# Mutating an antibody Fv against a Telluria ATPase domain

A phenylalanine on a strand, lying beside a long helix, is the landmark of this otherwise largely helical site. The target is a histidine kinase/HSP90-like ATPase domain-containing protein from the Telluria group, possibly one domain of it.

Target sequence: MKDRETDLIIQLASNLVNAIRKLEPQFESAFYRFFVEDYQLESCSSYTVPGDVFIVSALDQDEFFVSMNDICLELMQEMEKSPGLLLITVHKNFDYKIEFEYENMNKWNISLLDGGIGIPTE

Starting Fv: VH: QVQLQQSGAELAKPGASVNLSCKASGYTFLVYAMHWVKQRPGQGLEWIGYIVPQFGFTSYNQQFKDKATLTADKSSSTAYMQLSRLTYEDSSVYYCARAPLDYYDYYNYLDVWGTGTTVTVSS VL: DVLMTQIPLSLPVSLGDQASISCRSSQNLVFSSGINLLEWYLQKPGQSPKLLIYKASNRYSGVPDRFSGSGSGTDFTLKISRVEAEDLGVYYCFQSYDSPRTFGSGTKLEIK

Backbone model:
């Protein structure tokens, strides 16, 4: 993995944890889903606590989404992997994971609509 | 008042190691990265790398990968840099400097700098 | 590595003059979002560096408004509208776009 890709991933994981900790210091897991195709992007974020899930409000947390989308877009460009989908997962114990998907752009949907559970799904 | 207090001057022989410290106060240590910068006498600034104390993540300038080791102690809000296998080229002032990791500021700008530690490598 | 070239290396001025310092990078420093990862630092004699400008044009808190940054991509400028004695020292541009992060060679602002 290139040094620049590693720096961008560190920034993404750090921003996600820091933003979610301000909303809920006792969170268990937090997620950021980012999709880009042809100058269009979509993103969604959620976090869990024991027994519950919360969708991060894009209206209330707009600076968070702008920052994360900028870094995600830059990472996908550095990897030359656009269009594409990425998912960042962080946990309160500071474990993190980043995953990429280039075939199924419906993967990892984060929603409470239509029977959704608010965490990434296959 | 945000402060980064660096350890005192070091005199070492070639081949030795030194451990430099940078104690943070006046802010939340875990929501900032700590960078390290070298300045040779009368010369410019050279970026060494950073540590993210919250996660233990490190990133190094490849020129320093085998020279510098960055660590942090969360309980004392102190960052450390060990310089190994010292040569005369390592004689410099070394600064620590913090960078925000707040979700508003993902750009690693170095907003507060330490006082600097002079390392002199002499036989 | 991104090479950061500063011009001039030495800039003699009289107090009250305007000063202009150029920084050129060997690579584009702009994210696709349009944000330039370019900073300016001042190191006064005997002191640690201090942040002046981030994102090419944003003044850091407490920095006087006589300091302004401009530019995009590979060409950046720091201007001081009226030089004061406290402004003397060495100015460095710095890129945080690529790894390793790199400083310019410095511009010494000094009295004629």
């Amino acid at each position: 993995m290139k040094d620049r890709e590693t720096d961008l991933i560190i920034q993404l994981a750090s921003n996600l944890v820091n933003a979610i900790r301000k909303l809920e210091p006792q969170f268990e897991s937090a997620f950021y889903r980012f999709f880009v195709e042809d100058y269009q992007l979509e993103s969604c974020s959620s976090y869990t606590v024991p027994g519950d899930v919360f969708i991060v409000s894009a209206l209330d947390q707009d600076e968070f989404f702008v920052s994360m989308n900028d870094i995600c877009l830059e990472l996908m460009q550095e990897m030359e992997k656009s269009p594409g989908l990425l998912l960042i997962t962080v946990h309160k114990n500071f474990d993190y994971k980043i995953e990429f998907e280039y075939e199924n752009m419906n993967k990892w949907n984060i929603s409470l609509l239509d029977g959704g559970i608010g965490i990434p799904t296959e | 008042q945000v402060q980064l207090q660096q350890s005192g001057a070091e005199l070492a022989k070639p081949g030795a190691s030194v451990n430099l410290s940078c104690k943070a106060s006046g802010y939340t240590f875990l929501v900032y990265a700590m960078h390290w910068v070298k300045q040779r006498p009368g010369q410019g600034l050279e970026w060494i790398g950073y540590i993210v104390p919250q996660f233990g993540f490190t990133s190094y300038n490849q020129q320093f990968k085998d020279k510098a080791t960055l660590t942090a102690d969360k309980s004392s809000s102190t960052a450390y840099m060990q310089l190994s296998r010292l040569t005369y080229e390592d004689s410099s002032v070394y600064y620590c400097a913090r960078a925000p990791l707040d979700y508003y500021d993902y750009y690693n700008y170095l907003d507060v700098w330490g006082t600097g530690t002079t390392v002199t490598v002499s036989s | 590595d991104v090479l950061m070239t500063q011009i001039p290396l030495s800039l003699p001025v009289s107090l009250g003059d305007q000063a202009s310092i150029s920084c050129r990078s060997s690579q584009n420093l702009v994210f696709s979002s349009g944000i330039n990862l370019l900073e300016w630092y001042l190191q006064k004699p005997g002191q640690s560096p201090k942040l002046l400008i981030y994102k090419a044009s944003n003044r850091y808190s407490g920095v006087p408004d006589r300091f302004s940054g401009s530019g995009s991509g590979t060409d950046f400028t720091l201007k001081i509208s009226r030089v004061e004695a406290e402004d003397l020292g060495v100015y460095y541009c710095f890129q945080s776009y690529d790894s390793p992060r790199t400083f310019g060679s410095g511009t010494k602002l000094e009295i004629k």

Numbering runs sequentially along each chain. All structures and binding outcomes were computed, and none was checked by experiment. Each step mutated the incumbent, the best design so far, and was compared with it.

## 1. Heavy-chain F57L and Y106L

Phe57, in CDR-H2, lay against target Ile10 and Tyr96. Tyr106, in CDR-H3, touched target Gln11, Ser67, Asp70 and Ile71 and hydrogen-bonded to Asp70. With leucine at both positions, predicted binding was far weaker, and the starting design stayed. No reliable pose emerged. Losing two rings and a hydroxyl probably removed too much contact, though either mutation could have been responsible.

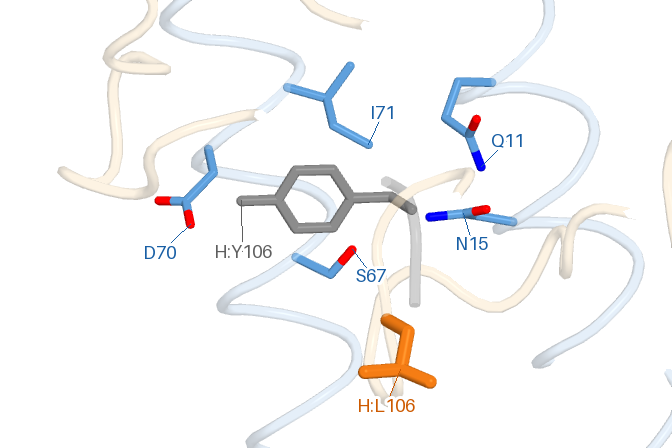
Heavy-chain Y106L laid onto the earlier pose near target Gln11, Ser67, Asp70 and Ile71, with the old side chain gray, the new one orange and target residues blue. In every panel, a dashed line is a polar contact in that particular model; the text counts only contacts that most of the models share.

## 2. Heavy-chain L101N and light-chain S32H

Leu101, in CDR-H3, rested on target Ser14, and its backbone hydrogen-bonded to Asn18. Ser32, in CDR-L1, made a backbone hydrogen bond to target Glu74. The variant scored level with the incumbent in silico and was not kept. Asn101 touched target Asn15 instead, while His32 retained the backbone bond and reached Leu73. Heavy-chain Gln54 lost its bond to target Asn18, so gains and losses may have cancelled.

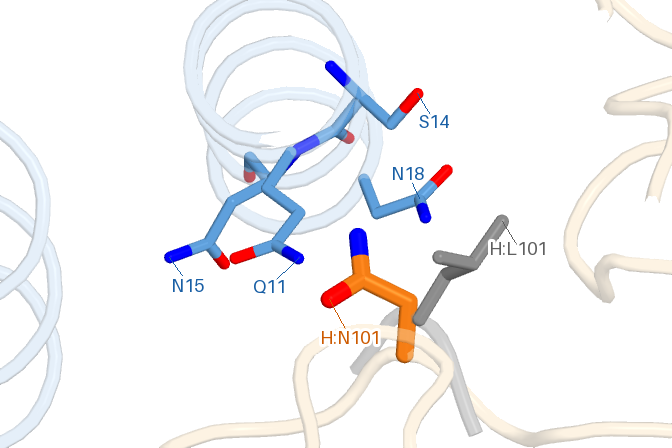
Heavy-chain L101N with target Gln11, Ser14, Asn15 and Asn18.

## 3. Heavy-chain Q54G and light-chain I35K

Gln54, in CDR-H2, hydrogen-bonded to target Asn18 and leaned on Phe94. Ile35, in CDR-L1, only grazed target Asp70. The pair outperformed the incumbent in silico and was carried forward. Lys35 formed a salt bridge with Asp70. Gly54 hardly reached Phe94, but heavy-chain Leu30 and Val31 now met that ring, and Val31 also met target Val17. Either the charge pairing or the repacking could have helped.

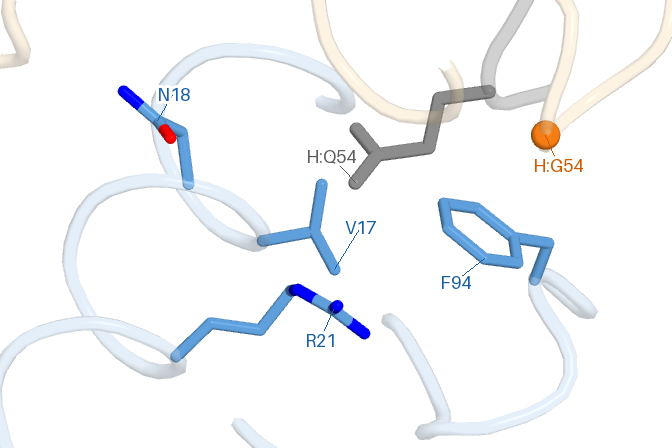
Heavy-chain Q54G with target Val17, Asn18, Arg21 and Phe94.

## 4. Heavy-chain V31R and S59G

Val31, in CDR-H1, sat against target Val17, Asn18 and Phe94, whereas Ser59, in CDR-H2, had no stable contact in this incumbent. The variant was much less likely to bind, by the model, and was dropped. It could not be placed with confidence. A long, charged arginine plausibly fitted badly on a largely hydrophobic patch near target Arg21, and glycine may have loosened CDR-H2.

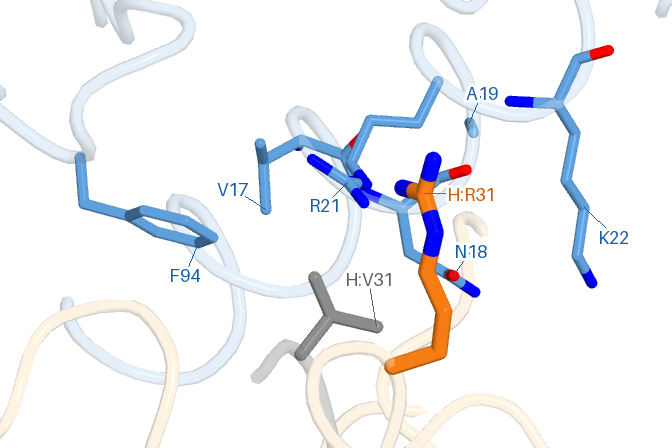
Heavy-chain V31R laid onto the earlier pose near target Val17, Asn18, Arg21 and Phe94.

## 5. Heavy-chain F29D and D111V

Neither Phe29, in CDR-H1, nor Asp111, in CDR-H3, touched the target consistently. Predicted binding was stronger, and this variant became the incumbent. Asp29 formed a salt bridge with target Arg21, while Val111 remained out of contact. Heavy-chain Val31 gained contacts with target Ser14 and Arg21, and heavy-chain Phe55 with Ser14. The charge pair may have contributed, as may indirect changes in loop shape.

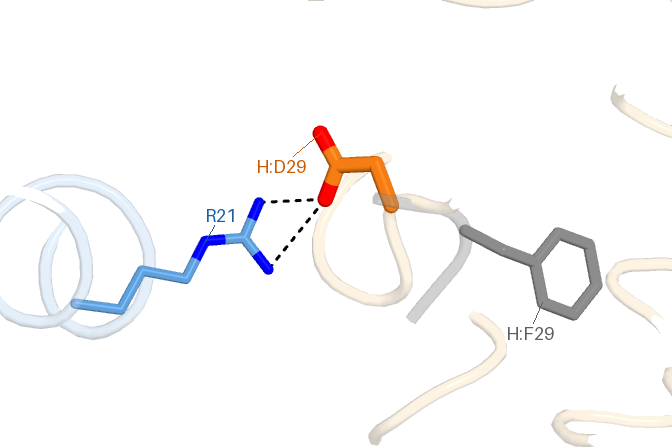
Heavy-chain F29D with target Arg21.

## 6. Heavy-chain D102G and light-chain D98R

Asp102, in CDR-H3, brushed target Lys22, and Asp98, in CDR-L3, lay against target Arg4. The variant scored far below the incumbent in the model and was set aside. The pose shifted, neither new residue held a contact, and the bridge from heavy-chain Asp29 to target Arg21 disappeared. Both mutations removed an acid beside a basic target residue, and Arg98 may also have repelled Arg4.

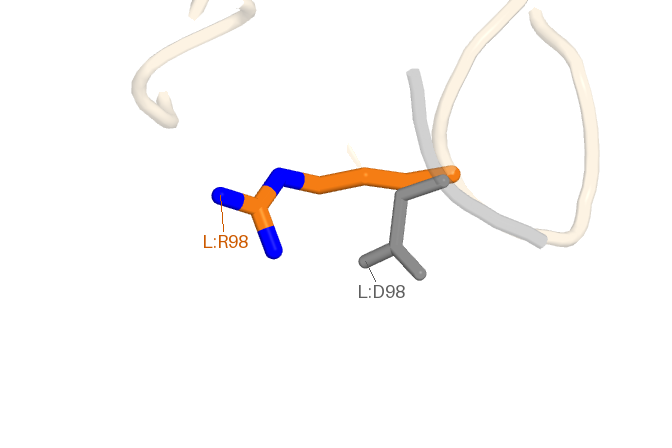
Light-chain D98R with the old binder laid onto the new pose, where no target residue is close enough to be drawn.

## 7. Heavy-chain S59P and light-chain D98Y

Ser59 still lacked a stable partner, and Asp98 rested on target Arg4. This variant was expected to be a much weaker binder, so the incumbent stood. Pro59 reached target Ile10 and Tyr98 stayed against Arg4, while heavy-chain Asp29 exchanged its salt bridge to target Arg21 for a backbone hydrogen bond. These contacts hardly explain so large a drop. Backbone strain from proline or loss of the acid may have mattered.

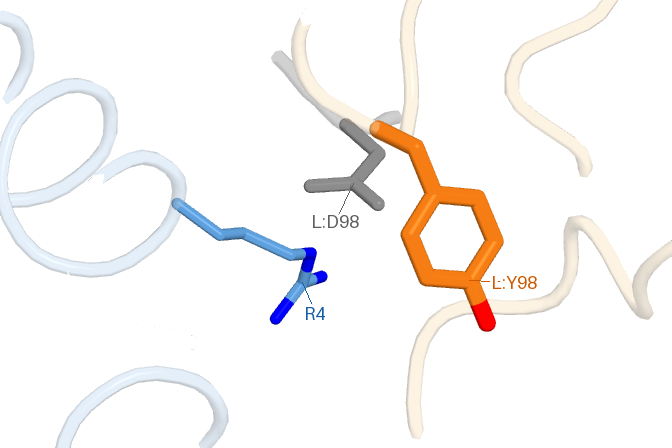
Light-chain D98Y with target Arg4.

## 8. Heavy-chain F55T and Y104T

Phe55, in CDR-H2, nestled among target Ile10, Ala13, Ser14, Phe94 and Tyr96. Tyr104, in CDR-H3, touched target Ala19. The double threonine variant underperformed badly in silico and was discarded. The Fv adopted a different pose, with Thr55 out of contact and Thr104 against target Ala58 and Phe65, bonded backbone to backbone with Ser43. Small polar side chains probably could not anchor the original pose as the rings had.

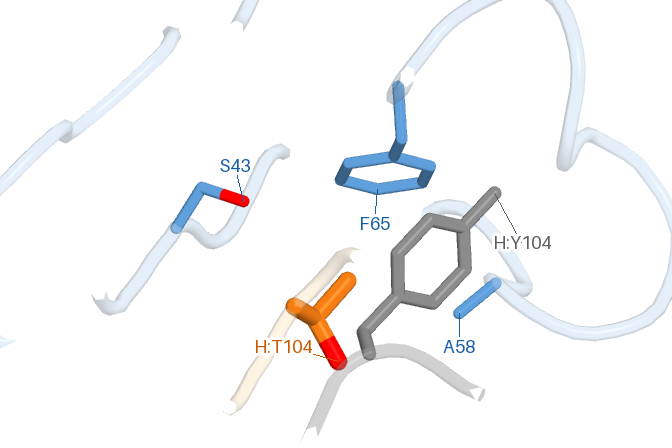
Heavy-chain Y104T with target Ser43, Ala58 and Phe65, the old binder laid onto the new pose.

## 9. Heavy-chain F57Y and light-chain D98G

Phe57 now lay on target Thr6 and Ile10, and Asp98 on target Arg4. Predicted binding was weaker, and neither mutation was retained. Tyr57 preserved the packing and added a hydrogen bond to target Asp7. Gly98, however, scarcely reached Arg4, and neighbouring light-chain Tyr97 lost a hydrogen bond to it. A looser hold on Arg4 may have outweighed the new bond.

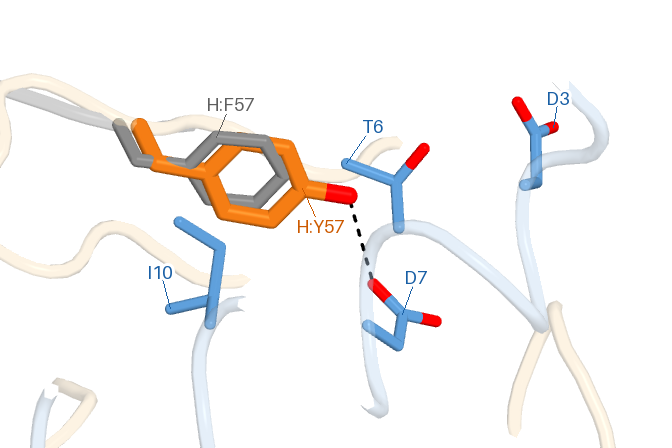
Heavy-chain F57Y with target Asp3, Thr6, Asp7 and Ile10.

## 10. Heavy-chain Y50R and light-chain D98E

Tyr50, in CDR-H2, hydrogen-bonded to target Asp7 and covered Asp7 and Ile10, while Asp98 met target Arg4. By the model, the variant was far less likely to bind, and it was rejected. Arg50 made a salt bridge with Asp7 but gave up the ring's packing, which the charge pair may not have repaid. Glu98 only skimmed Arg4, suggesting that negative charge alone did not preserve that contact.

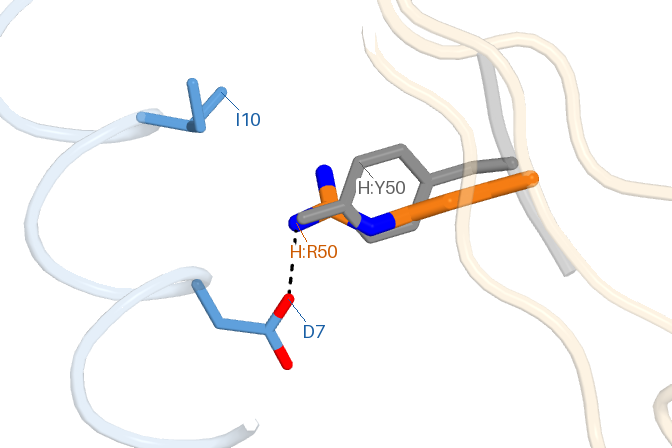
Heavy-chain Y50R with target Asp7 and Ile10.

## 11. Heavy-chain G54R and F55L

Gly54 made marginal contact with target Phe94, and Phe55 spanned target Ile10, Ala13, Ser14, Phe94 and Tyr96. The variant scored below the incumbent in silico and was not adopted. Arg54 lay against Phe94, and Leu55 retained Phe94 and Tyr96 but lost the helix residues. Leucine was probably too small to bridge helix and strand.

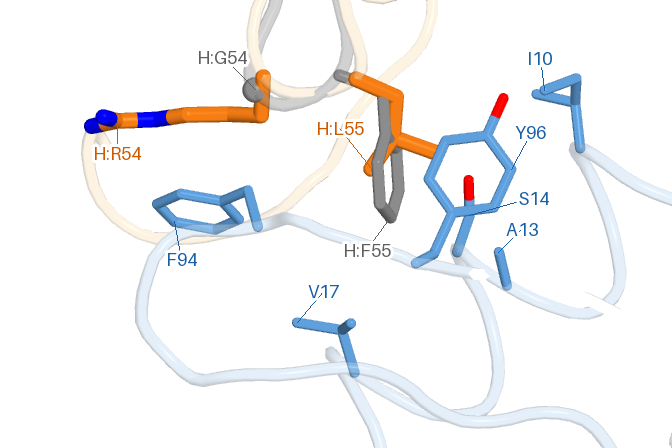
Heavy-chain F55L and G54R with target Ile10, Ala13, Ser14, Val17, Phe94 and Tyr96.

## 12. Heavy-chain F55Y and light-chain S32Q

Phe55 occupied the same hollow between helix and strand. Ser32 touched target Leu73 and hydrogen-bonded to Glu74, through its backbone, and to Gln77. A much weaker binder was predicted, leaving the incumbent unchanged. Gln32 still bonded to Glu74 and Gln77 and widened its packing. Tyr55, however, touched only target Val17 and Phe94, and heavy-chain Val31 lost target Asn18, Arg21 and Phe94. The added hydroxyl may have displaced the ring.

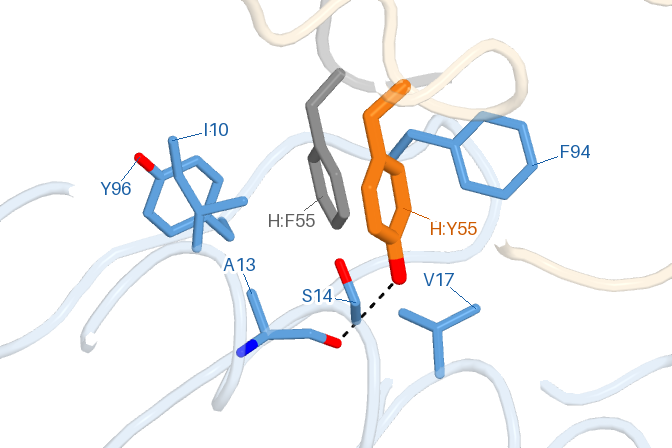
Heavy-chain F55Y with target Ile10, Ala13, Ser14, Val17, Phe94 and Tyr96.

## 13. Heavy-chain F55I and light-chain F31M

Phe55 again linked the target's helix and strand, while Phe31, in CDR-L1, rested on target Glu74. The pair fell far below the incumbent in silico and was not kept. Met31 touched both Asp70 and Glu74, but Ile55 reached only target Phe94, and heavy-chain Asp29 lost its salt bridge. A branched aliphatic side chain seemed a poor substitute for the flat ring.

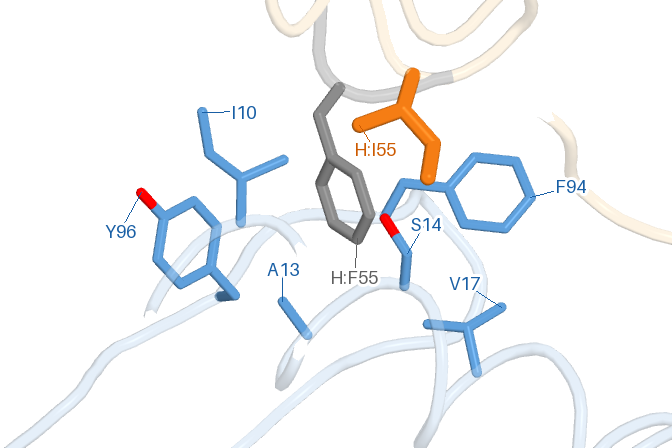
Heavy-chain F55I with target Ile10, Ala13, Ser14, Val17, Phe94 and Tyr96.

## 14. Heavy-chain G54Q and light-chain K35I

These mutations reversed step 3. Gly54 hardly met target Phe94, and Lys35 lay against target Asp70 in a salt bridge. Predicted binding was stronger, and the variant replaced the incumbent. Gln54 returned to Phe94, while Ile35 only grazed Asp70. Heavy-chain Leu30 reached target Asn18, Val52 reached Ile10, and Ser59 hydrogen-bonded to Asp7.

Salt bridges were lost from position 35, from heavy-chain Asp29 to target Arg21, and from light-chain Arg101 to target Asp7. Improved packing may have compensated. The opposite mutations had helped before step 5, so their effect apparently depended on the surrounding sequence.

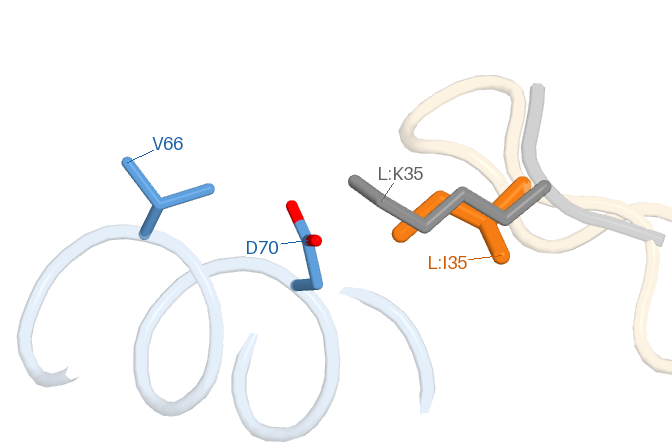
Light-chain K35I with target Val66 and Asp70.

## The best design

The design from step 14 was the best overall. It had a confidently modelled interface and was expected to be a much stronger binder than the start, from which it differed only by heavy-chain F29D and D111V.

Final Fv: VH: QVQLQQSGAELAKPGASVNLSCKASGYTDLVYAMHWVKQRPGQGLEWIGYIVPQFGFTSYNQQFKDKATLTADKSSSTAYMQLSRLTYEDSSVYYCARAPLDYYDYYNYLVVWGTGTTVTVSS VL: DVLMTQIPLSLPVSLGDQASISCRSSQNLVFSSGINLLEWYLQKPGQSPKLLIYKASNRYSGVPDRFSGSGSGTDFTLKISRVEAEDLGVYYCFQSYDSPRTFGSGTKLEIK

Neither new residue was among the final interface contacts, so the contacts do not directly explain the gain. An effect on loop conformation is possible, and the two mutations were never separated.

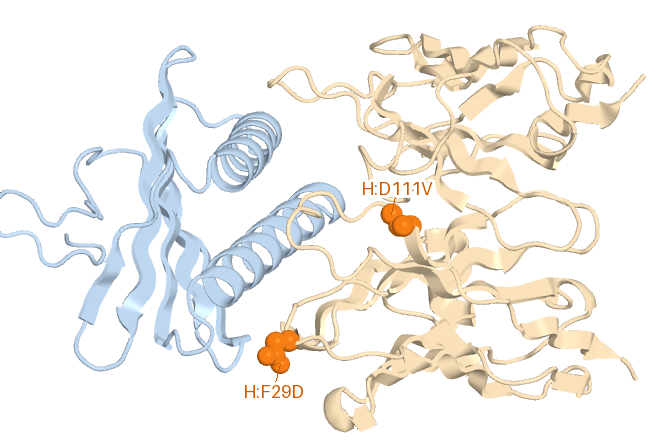
The final complex, with the target pale blue, the binder pale orange and side chains that differ from the start as orange spheres.

## What the predictions favor

Because mutations came in pairs, preferences at single positions are inferences. The predictions favor phenylalanine at heavy-chain 55, bridging target Ile10, Ala13 and Ser14 to Phe94 and Tyr96. Every variant with threonine, leucine, isoleucine or tyrosine there underperformed. Beside it, they favor compact, hydrophobic heavy-chain Val31 on target Val17 and Phe94, and heavy-chain Tyr50 and Phe57 over target Ile10, with Tyr50 and Ser59 donating hydrogen bonds to Asp7. Heavy-chain Asp29 and Val111 are best kept together.

In the final model, heavy-chain Tyr103, Tyr104, Tyr106 and Tyr107 covered the helical face around target Lys22, Glu63, Ser67 and Ile71. Light-chain Phe31 packed on target Asp70, Ile71 and Glu74, with Ser32 and Ser33 supplying hydrogen bonds nearby. Light-chain Tyr97 and Asp98 held target Arg4, and all variants that replaced Asp98 fared worse, even with glutamate.

The predictions argue against shrinking the contacting heavy-chain rings, placing arginine at heavy-chain 31 or light-chain 98, and trading close packing for a salt bridge.